Designing a minibinder for a Methanobrevibacter protein adenylyltransferase

The target, a protein adenylyltransferase or one domain of it: MIQVSPDEMEIIINIIQKHAKNCKVLIFGSRLKGNNKKFSDLDLAFICNEGLGLKRRINLDIKFEESDLPYKVDVVDYNEASKEFKKIIDEKNKKIWDNSG

The starting binder, 94 residues long: HKVKKLTKEEKEFIRQKVKWNKESLKVLKKRLEKLADLMEEAERKIKELAKNGKDSEKYRKEFKYYKEQFLLSFYYFDLYLKRVERKIKLLAAQ

Backbone model:
């Protein structure tokens, strides 16, 4: 069972490359667990050179909400996440975008 | 209407997301308050300059910028609040 379709990935990457300069972006959470359990949300963690920042986080969330994606996208600024939440992200993730260097 | 059944691990993940979301709402509220203060300050400067027959273009531009940022941040706050409420309702129904 596909966690994110190719068409959906194109939408996601297009938004990321336009609005998230100097960032690495990771999928984490339920869509990466491998048992193909379906949840309504896609979880993305943004690791950016000088931090994602609130302005970019707001814009990204709005762009994902306005997109044709069939699910909600949760945008997480890794630098601002708690130690506990960072642990969850770090334990299992997949990098889908990297223009940090 | 139908309640989605969650595993123990799924519940914990959602609890951590709710915690992240609540902290984000606190930060957003502070941003909205700061933007409102900046708009009020710019408005006072516009009125003061008008009384003295002086050009206020600088502060009109600042006011417009802060207002745009406020409206965008308010839209996001409302969107995020709805997402948090949905997750809280899901956990409570377990």
């Amino acid at each position: 069972m596909i966690q994110v379709s190719p068409d959906e990935m194109e939408i996601i990457i297009n938004i990321i490359q336009k609005h998230a300069k100097n960032c690495k972006v990771l999928i984490f959470g339920s869509r990466l667990k491998g048992n193909n359990k379906k949840f309504s949300d896609l979880d993305l963690a943004f690791i950016c050179n000088e931090g994602l920042g609130l302005k970019r986080r707001i814009n990204l969330d709005i762009k994902f909400e306005e997109s044709d994606l069939p699910y909600k996208v949760d945008v997480v600024d890794y630098n601002e996440a708690s130690k506990e939440f960072k642990k969850i992200i770090d334990e299992k993730n997949k990098k889908i975008w990297d223009n940090s260097g | 209407h139908k309640v989605k059944k969650l595993t123990k691990e799924e519940k914990e993940f959602i609890r951590q997301k709710v915690k992240w979301n609540k902290e984000s709402l606190k930060v957003l509220k502070k941003r909205l308050e700061k933007l409102a203060d900046l708009m009020e300050e710019a408005e006072r400067k516009i009125k003061e300059l008008a009384k003295n027959g002086k050009d206020s273009e600088k502060y009109r531009k600042e006011f417009k910028y802060y207002k745009e940022q406020f409206l965008l941040s308010f839209y996001y706050f409302d969107l995020y609040l709805k997402r948090v409420e949905r997750k809280i309702k899901l956990l409570a129904a377990q």

The binder meets the target with two helices. On the target, F28, F85 and I88 form one hydrophobic patch and L54, I58 and I62 another, with basic K55 and R57 beside the second. Target D41, D43, D61, E65 and D74 supply negative charge. All structures and effects on binding here are computed predictions, presumably reasonable but not measured. Each step alters the current lead, the best design so far.

Step 1. Binder F13 rests on target F28, G29, D43 and I88. Binder K17 forms salt bridges with target D41, D43 and D74, and binder R86 with D41. Should F13T+K17V+R86D leave binding intact, or change it?

Result: Predicted binding is worse, and the starting design stays. No reliable pose emerges, but removing positive charges that face aspartates is a plausible cause.

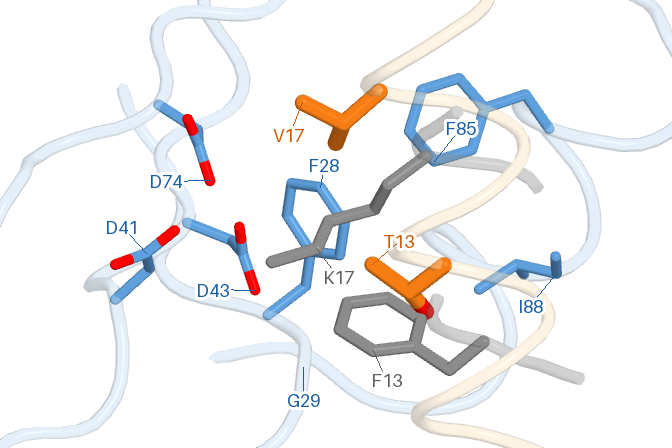
F13T and K17V near target F28, D41, D43 and D74, with old side chains gray, new ones orange and target residues blue. The close-ups each come from a single predicted structure, whose polar contacts are dashed; the discussion ignores those that don't recur across predictions.

Step 2. Binder F13 has the same partners, S24 hydrogen-bonds to target R57, and binder Q69 grazes target K55. Is the binder worse after F13L+S24Q+Q69D?

Result: No, it is predicted to bind better and becomes the current lead. L13 keeps only target F28, and D69 has no lasting partner. The longer Q24 lies against R57 while still bonding to it, and binder V27 gains target L54. That added packing may explain the gain, though no change is isolated.

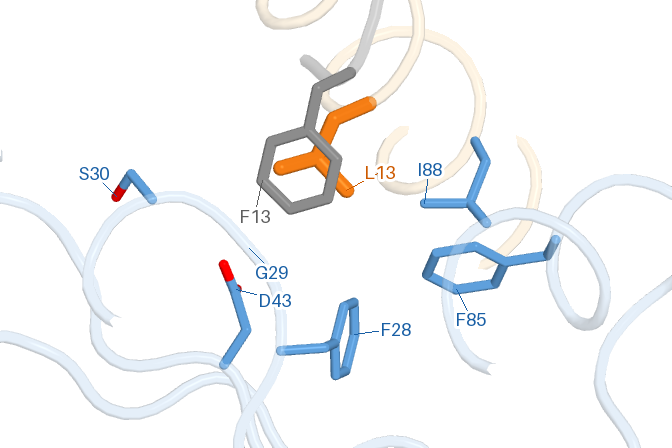
F13L near target F28, G29, D43 and I88.

Step 3. On the second helix, Y80 brushes target R57 and D61, while binder R86 and K87 pair with target D41 and D74 respectively. How does Y80D+R86N+K87A fare against the current lead?

Result: It fares far worse in the prediction and is dropped. D80 gains a salt bridge to R57, but N86 and A87 hold nothing. The new pairing apparently cannot replace those lost at the aspartates.

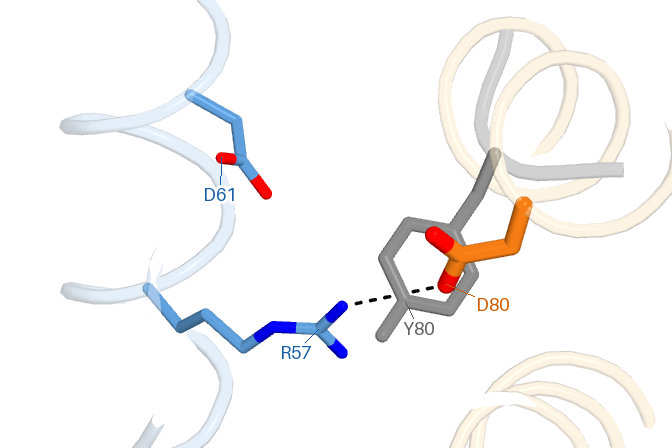
Y80D near target R57 and D61.

Step 4. Binder K19 skims target S82 and E84, binder L28 sits on target L54 and I58, and Y80 is as before. Would K19N+L28Y+Y80D alter binding?

Result: Yes, predicted binding is much worse, so the lead stands. N19 makes no stable contact, Y28 keeps only L54, and binder V27 loses L54. D80 pairs with target R57 but lies near acidic D61. Thinner hydrophobic packing and charge repulsion may both contribute.

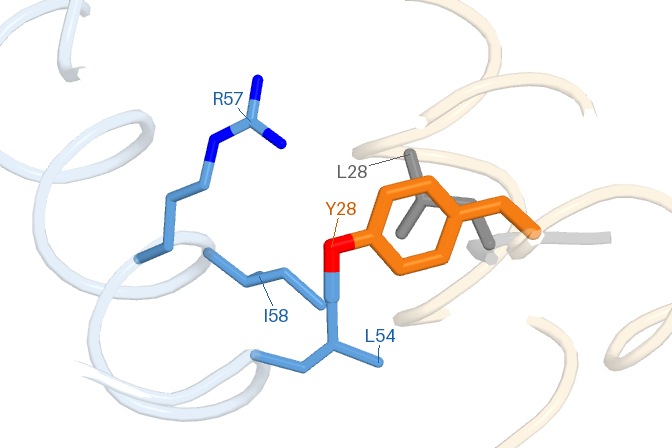
L28Y near target L54, R57 and I58.

Step 5. Binder L13 touches target F28, and binder Q16 target F85 and I88. Binder Y76 hydrogen-bonds to target R57 and D61 and covers I58 and I62. Does L13M+Q16K+Y76G make a worse binder?

Result: Yes, a far worse one by prediction, and it is discarded. The binder cannot be placed with confidence. Glycine removes the tyrosine's contacts and tends to destabilize helices, making it a reasonable suspect.

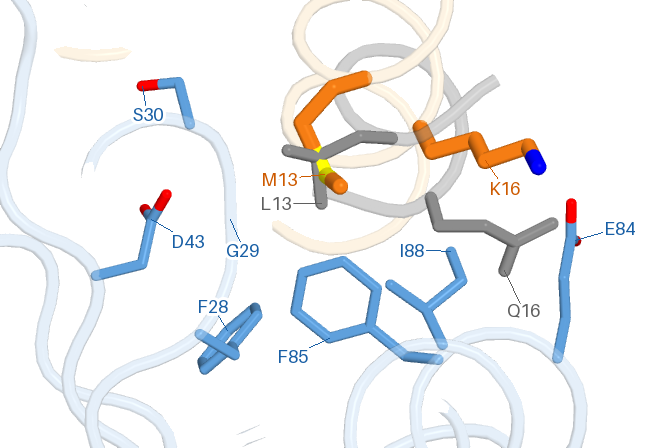
Q16K and L13M near target F28, F85 and I88.

Step 6. Binder L13 rests on target F28. Binder R83 pairs with target D61 and D74 and hydrogen-bonds to the backbone of V73. How does L13Y+R83E compare with the current lead?

Result: It is predicted to fare far worse and is dropped. There is no dependable pose to inspect, but a glutamate at 83 would probably repel the acids that arginine attracts.

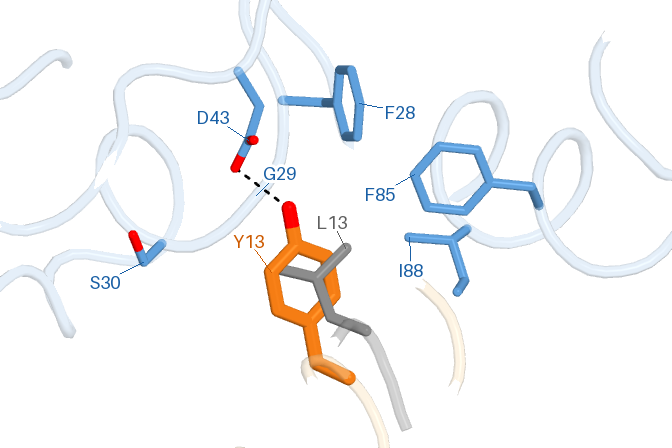
L13Y near target F28, G29 and D43.

Step 7. Binder K4, in a loop, lies against like-charged target K37. Y76 still bonds to target R57 and D61, and R86 to target D41. Should K4Q+Y76W+R86M leave binding intact?

Result: No, modelled binding worsens, and the lead stays. Q4 only grazes K37. W76 touches target I58 and D61 without the tyrosine's hydrogen bonds, M86 loses the salt bridge, and binder L28 leaves I58. These losses probably outweigh any relief from repulsion.

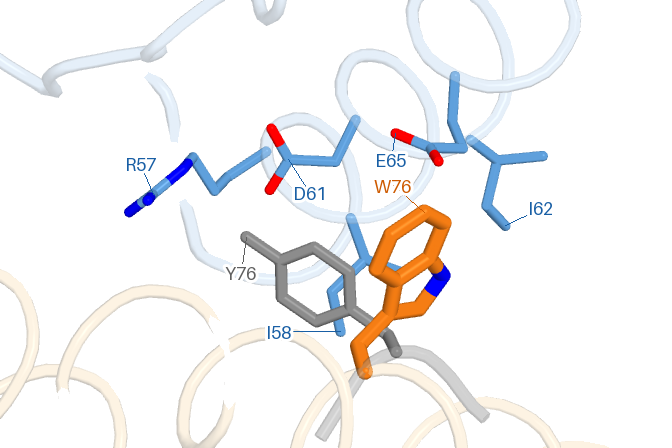
Y76W near target R57, I58, D61 and I62.

Step 8. Binder Q16 lies on target F85 and I88, while K19 hardly reaches target S82 and E84. Is the binder worse after Q16V+K19T?

Result: No, it is expected to bind about the same, and the lead is retained. V16 keeps both hydrophobic partners and adds E84, while T19 holds nothing. Some contacts lapse elsewhere, including binder R83 with target D74. Packing at 16 seems not to require glutamine.

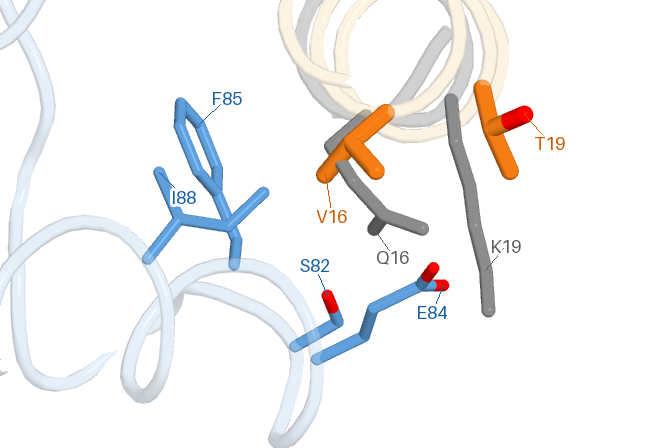
Q16V and K19T near target S82, E84, F85 and I88.

Step 9. Binder K17 pairs with target D41, D43 and D74, and binder L79 leans on target E65. How does K17R+L79F fare?

Result: It fares worse in the prediction and is set aside. R17 adds a backbone hydrogen bond to D74 but loses D41. F79 adds target D61, and binder V27 loses target L54. Lysine's compact charged tip may fit among the aspartates better, though the phenylalanine could share the blame.

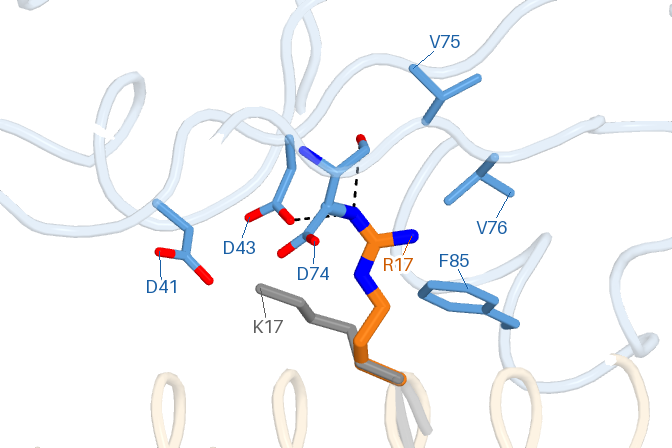
K17R near target D41, D43, D74 and F85.

Step 10. On the second helix, Y65 has no stable partner and S73 just reaches target I58. Binder Y76 spans target R57, I58, D61 and I62. Should Y65E+S73Y+Y76D preserve binding, or change it?

Result: Predicted binding improves, making this the current lead. D76 forms a salt bridge with R57 despite nearby D61, Y73 covers target L54 and I58, and binder E65 stays unpaired. Binder D69 now pairs with target K55, and binder W20 bonds to the backbone of target V75. Plausibly the changes divide the work, with charge at 76 and a packing ring at 73.

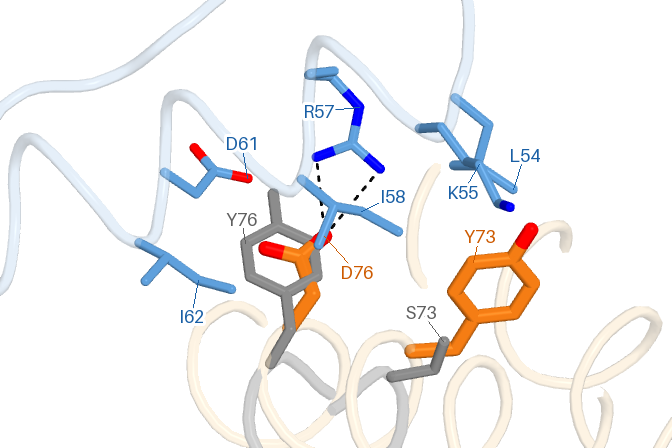
Y76D and S73Y near target L54, R57, I58 and D61.

Step 11. Besides that backbone bond, binder W20 nestles against target V76, D77, E80, A81 and F85. Binder Q24 holds target R57, and K87 pairs with target D41 and D74. Does W20N+Q24W+K87H weaken binding?

Result: Yes, the predicted loss is large, and the variant is dropped. N20 bonds to target S82 but keeps only F85 of the former partners. W24 touches E80 instead of R57, and H87 loses the salt bridges. A tryptophan one turn along apparently cannot offset these losses.

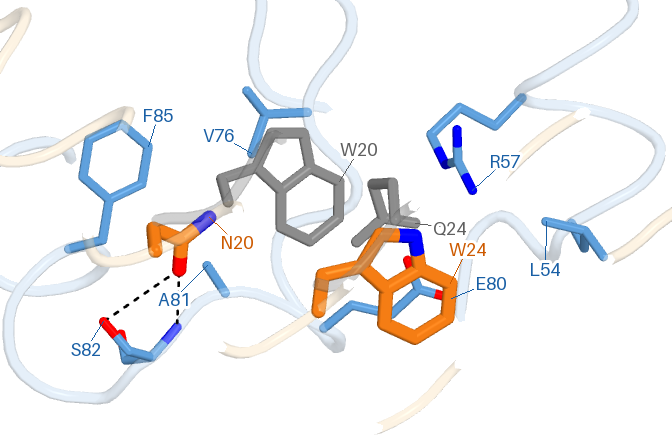
W20N and Q24W near target R57, E80, S82 and F85.

Step 12. On the first helix, L13 touches target F28 and G29, K17 engages the target's aspartate cluster, and L28 covers target L54 and I58. How does L13K+K17L+L28H compare with the current lead?

Result: It is computed to be far worse and is not kept. K13 pairs with target D43, L17 rests on target F28 and F85, and H28 makes only glancing contact. Lysine seems unable to reach the whole cluster from 13, and weaker packing at 28 may add to the cost.

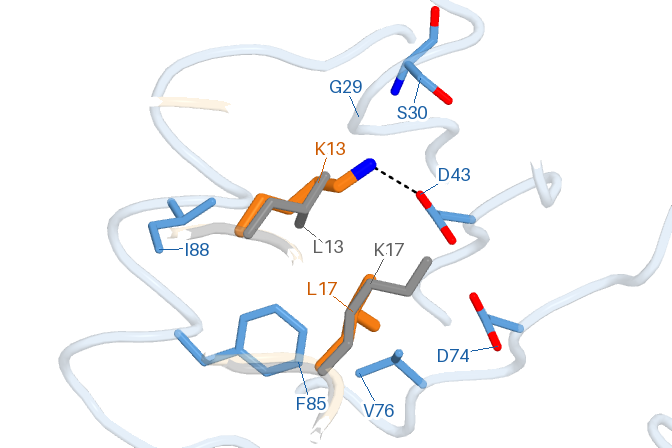
K17L and L13K near target D43, D74, F85 and I88.

Step 13. Binder E9, paired with target K33 at the start, now has no regular partner. Binder R31 lies against target L54. Would E9K+R31I leave binding intact?

Result: No, predicted binding falls sharply, and the lead stands. No trustworthy pose emerges, and the old contacts do not explain so large a fall. Repulsion between K9 and the target's lysines is one possibility.

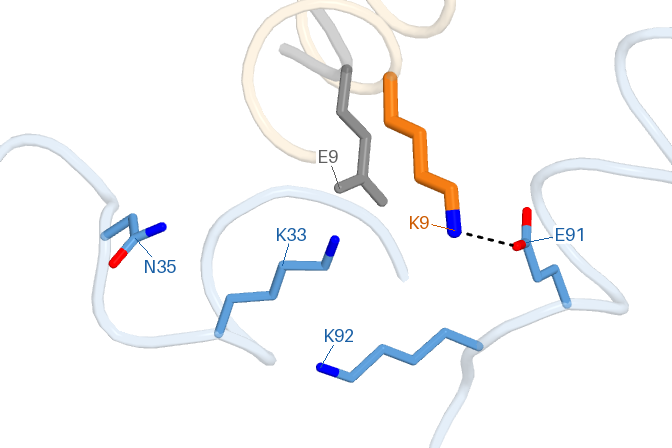
E9K near target K33, N35, E91 and K92.

Step 14. Binder Y75 rests on target I62, and binder R86 pairs with target D41. Is the binder worse after Y75E+R86K?

Result: No, predicted binding is about equal, and the lead is unchanged. E75 still touches I62, while K86 only brushes D41. Neither the ring nor this salt bridge appears essential.

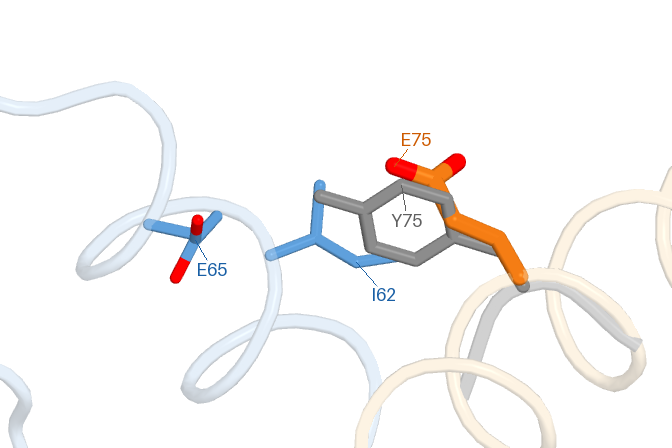
Y75E near target I62 and E65.

Step 15. Binder A36 has no settled contact with the target, while binder Y80 lies against target R57 and hydrogen-bonds to it. How does A36V+Y80L fare?

Result: It is predicted to fare better and becomes the current lead. V36 also lacks a target partner, L80 merely skims target R57 and D61, and binder R83 gains a salt bridge to target E65. The changed residues' own contacts do not explain the gain, which may come from how the helices settle.

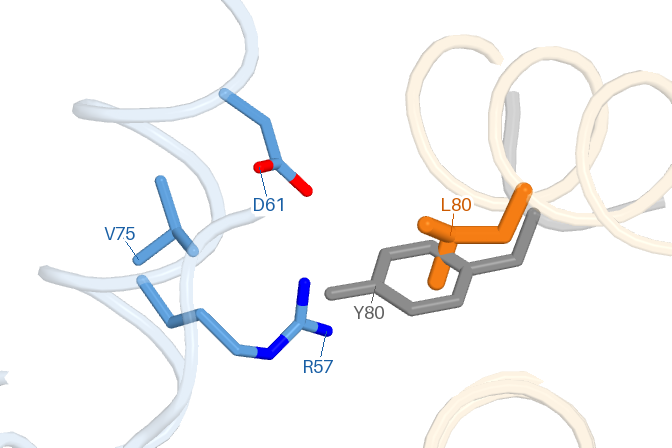
Y80L near target R57, D61 and V75.

Step 16. Binder K4 and E10 have no persistent target contacts. Binder R83 pairs with target E65 and D74 and bonds to the V73 backbone. Should K4A+E10F+R83M change binding?

Result: Yes, it is predicted to become far worse, so the lead stays. A4 remains free and F10 finds target F39, but M83 simply rests on D74. As in step 6, losing arginine's charge and hydrogen bonding is the likely cost.

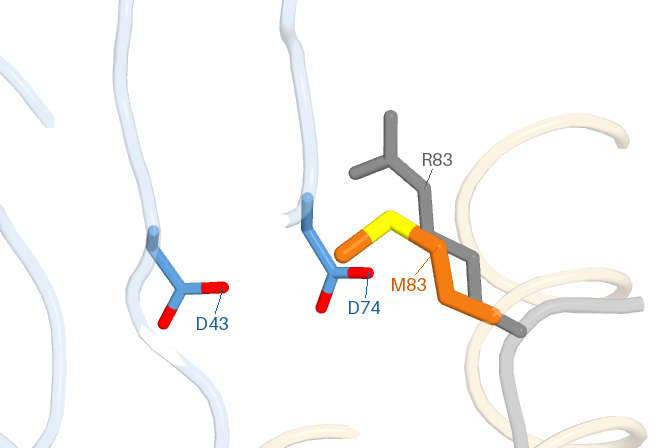
R83M near target D43 and D74, with the old binder laid onto the new pose.

Step 17. Binder D76 pairs with target R57, and binder K87 with target D41 and D74. Does D76Y+K87R make a worse binder?

Result: Yes, modelled binding is worse, and the changes are dropped. R87 keeps the salt bridges, while Y76 trades its charge pairing for hydrogen bonds to target R57 and D61. Binder K17 loses some packing and W20 its backbone bond. This suggests that aspartate suits 76 in this setting, though R87 may also matter.

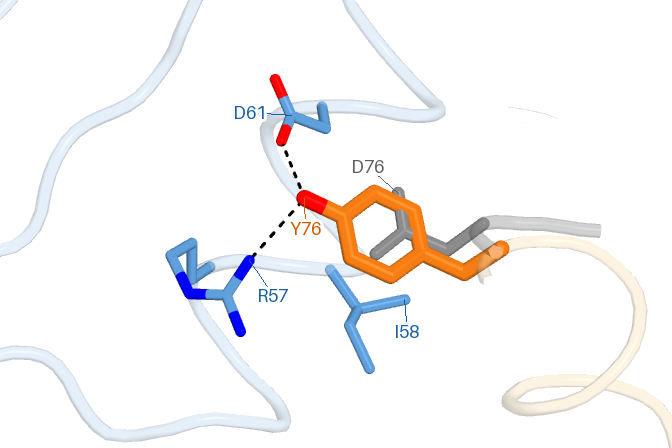
D76Y near target R57, I58 and D61.

Step 18. Binder L28 sits on target I58, L80 skims target R57 and D61, and R86 grazes target K72. How does L28F+L80M+R86D compare with the current lead?

Result: It is predicted to fare worse and is not kept. F28 on the binder adds target L54, M80 meets R57, and D86 still grazes K72. However, binder W20 loses its backbone bond, Q24 loses packing on R57, and R83 approaches like-charged K72. The bulkier side chains may nudge the binder out of position.

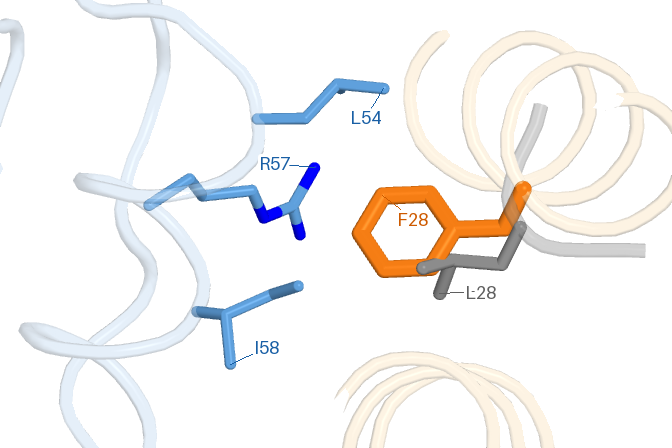
L28F near target L54, R57 and I58.

The best design is the lead from step 15, carrying F13L+S24Q+A36V+Y65E+Q69D+S73Y+Y76D+Y80L. It is predicted to bind far better than the start, with a confidently modelled interface.

Its sequence: HKVKKLTKEEKELIRQKVKWNKEQLKVLKKRLEKLVDLMEEAERKIKELAKNGKDSEKYRKEFKEYKEDFLLYFYDFDLLLKRVERKIKLLAAQ

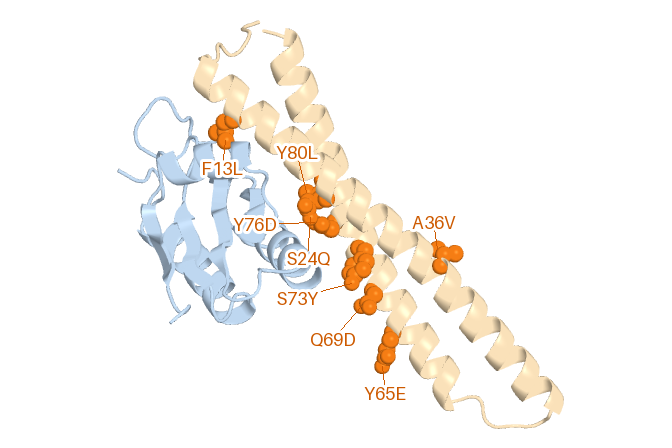
The final complex, with the target pale blue, the binder pale orange and side chains that differ from the start as orange spheres.

The predictions favor a binder that matches both charged regions of this target. Binder K17, R83 and K87 supply positive charge to the region of target D41, D43, E65 and D74, while binder D69 and D76 pair with target K55 and R57, helped at R57 by polar Q24. Binder W20 lays a broad ring against target V76, A81 and F85, with L13 and Q16 covering the neighboring hydrophobic patch. Binder V27, L28 and Y73 provide nonpolar surface for target L54 and I58. Binder positions 16, 19 and 75 appear more tolerant, as does lysine at 86.

Because the changes come in groups, individual preferences remain inferences. The predictions disfavor variants that remove positive charge at binder 17, 83 or 87, replace W20, or put rings at 28, glycine or tryptophan at 76, or aspartate at 80 or 86, and they also disfavor E9K+R31I. A new contact seldom appears to compensate for disturbing the central salt bridges or the seating of W20.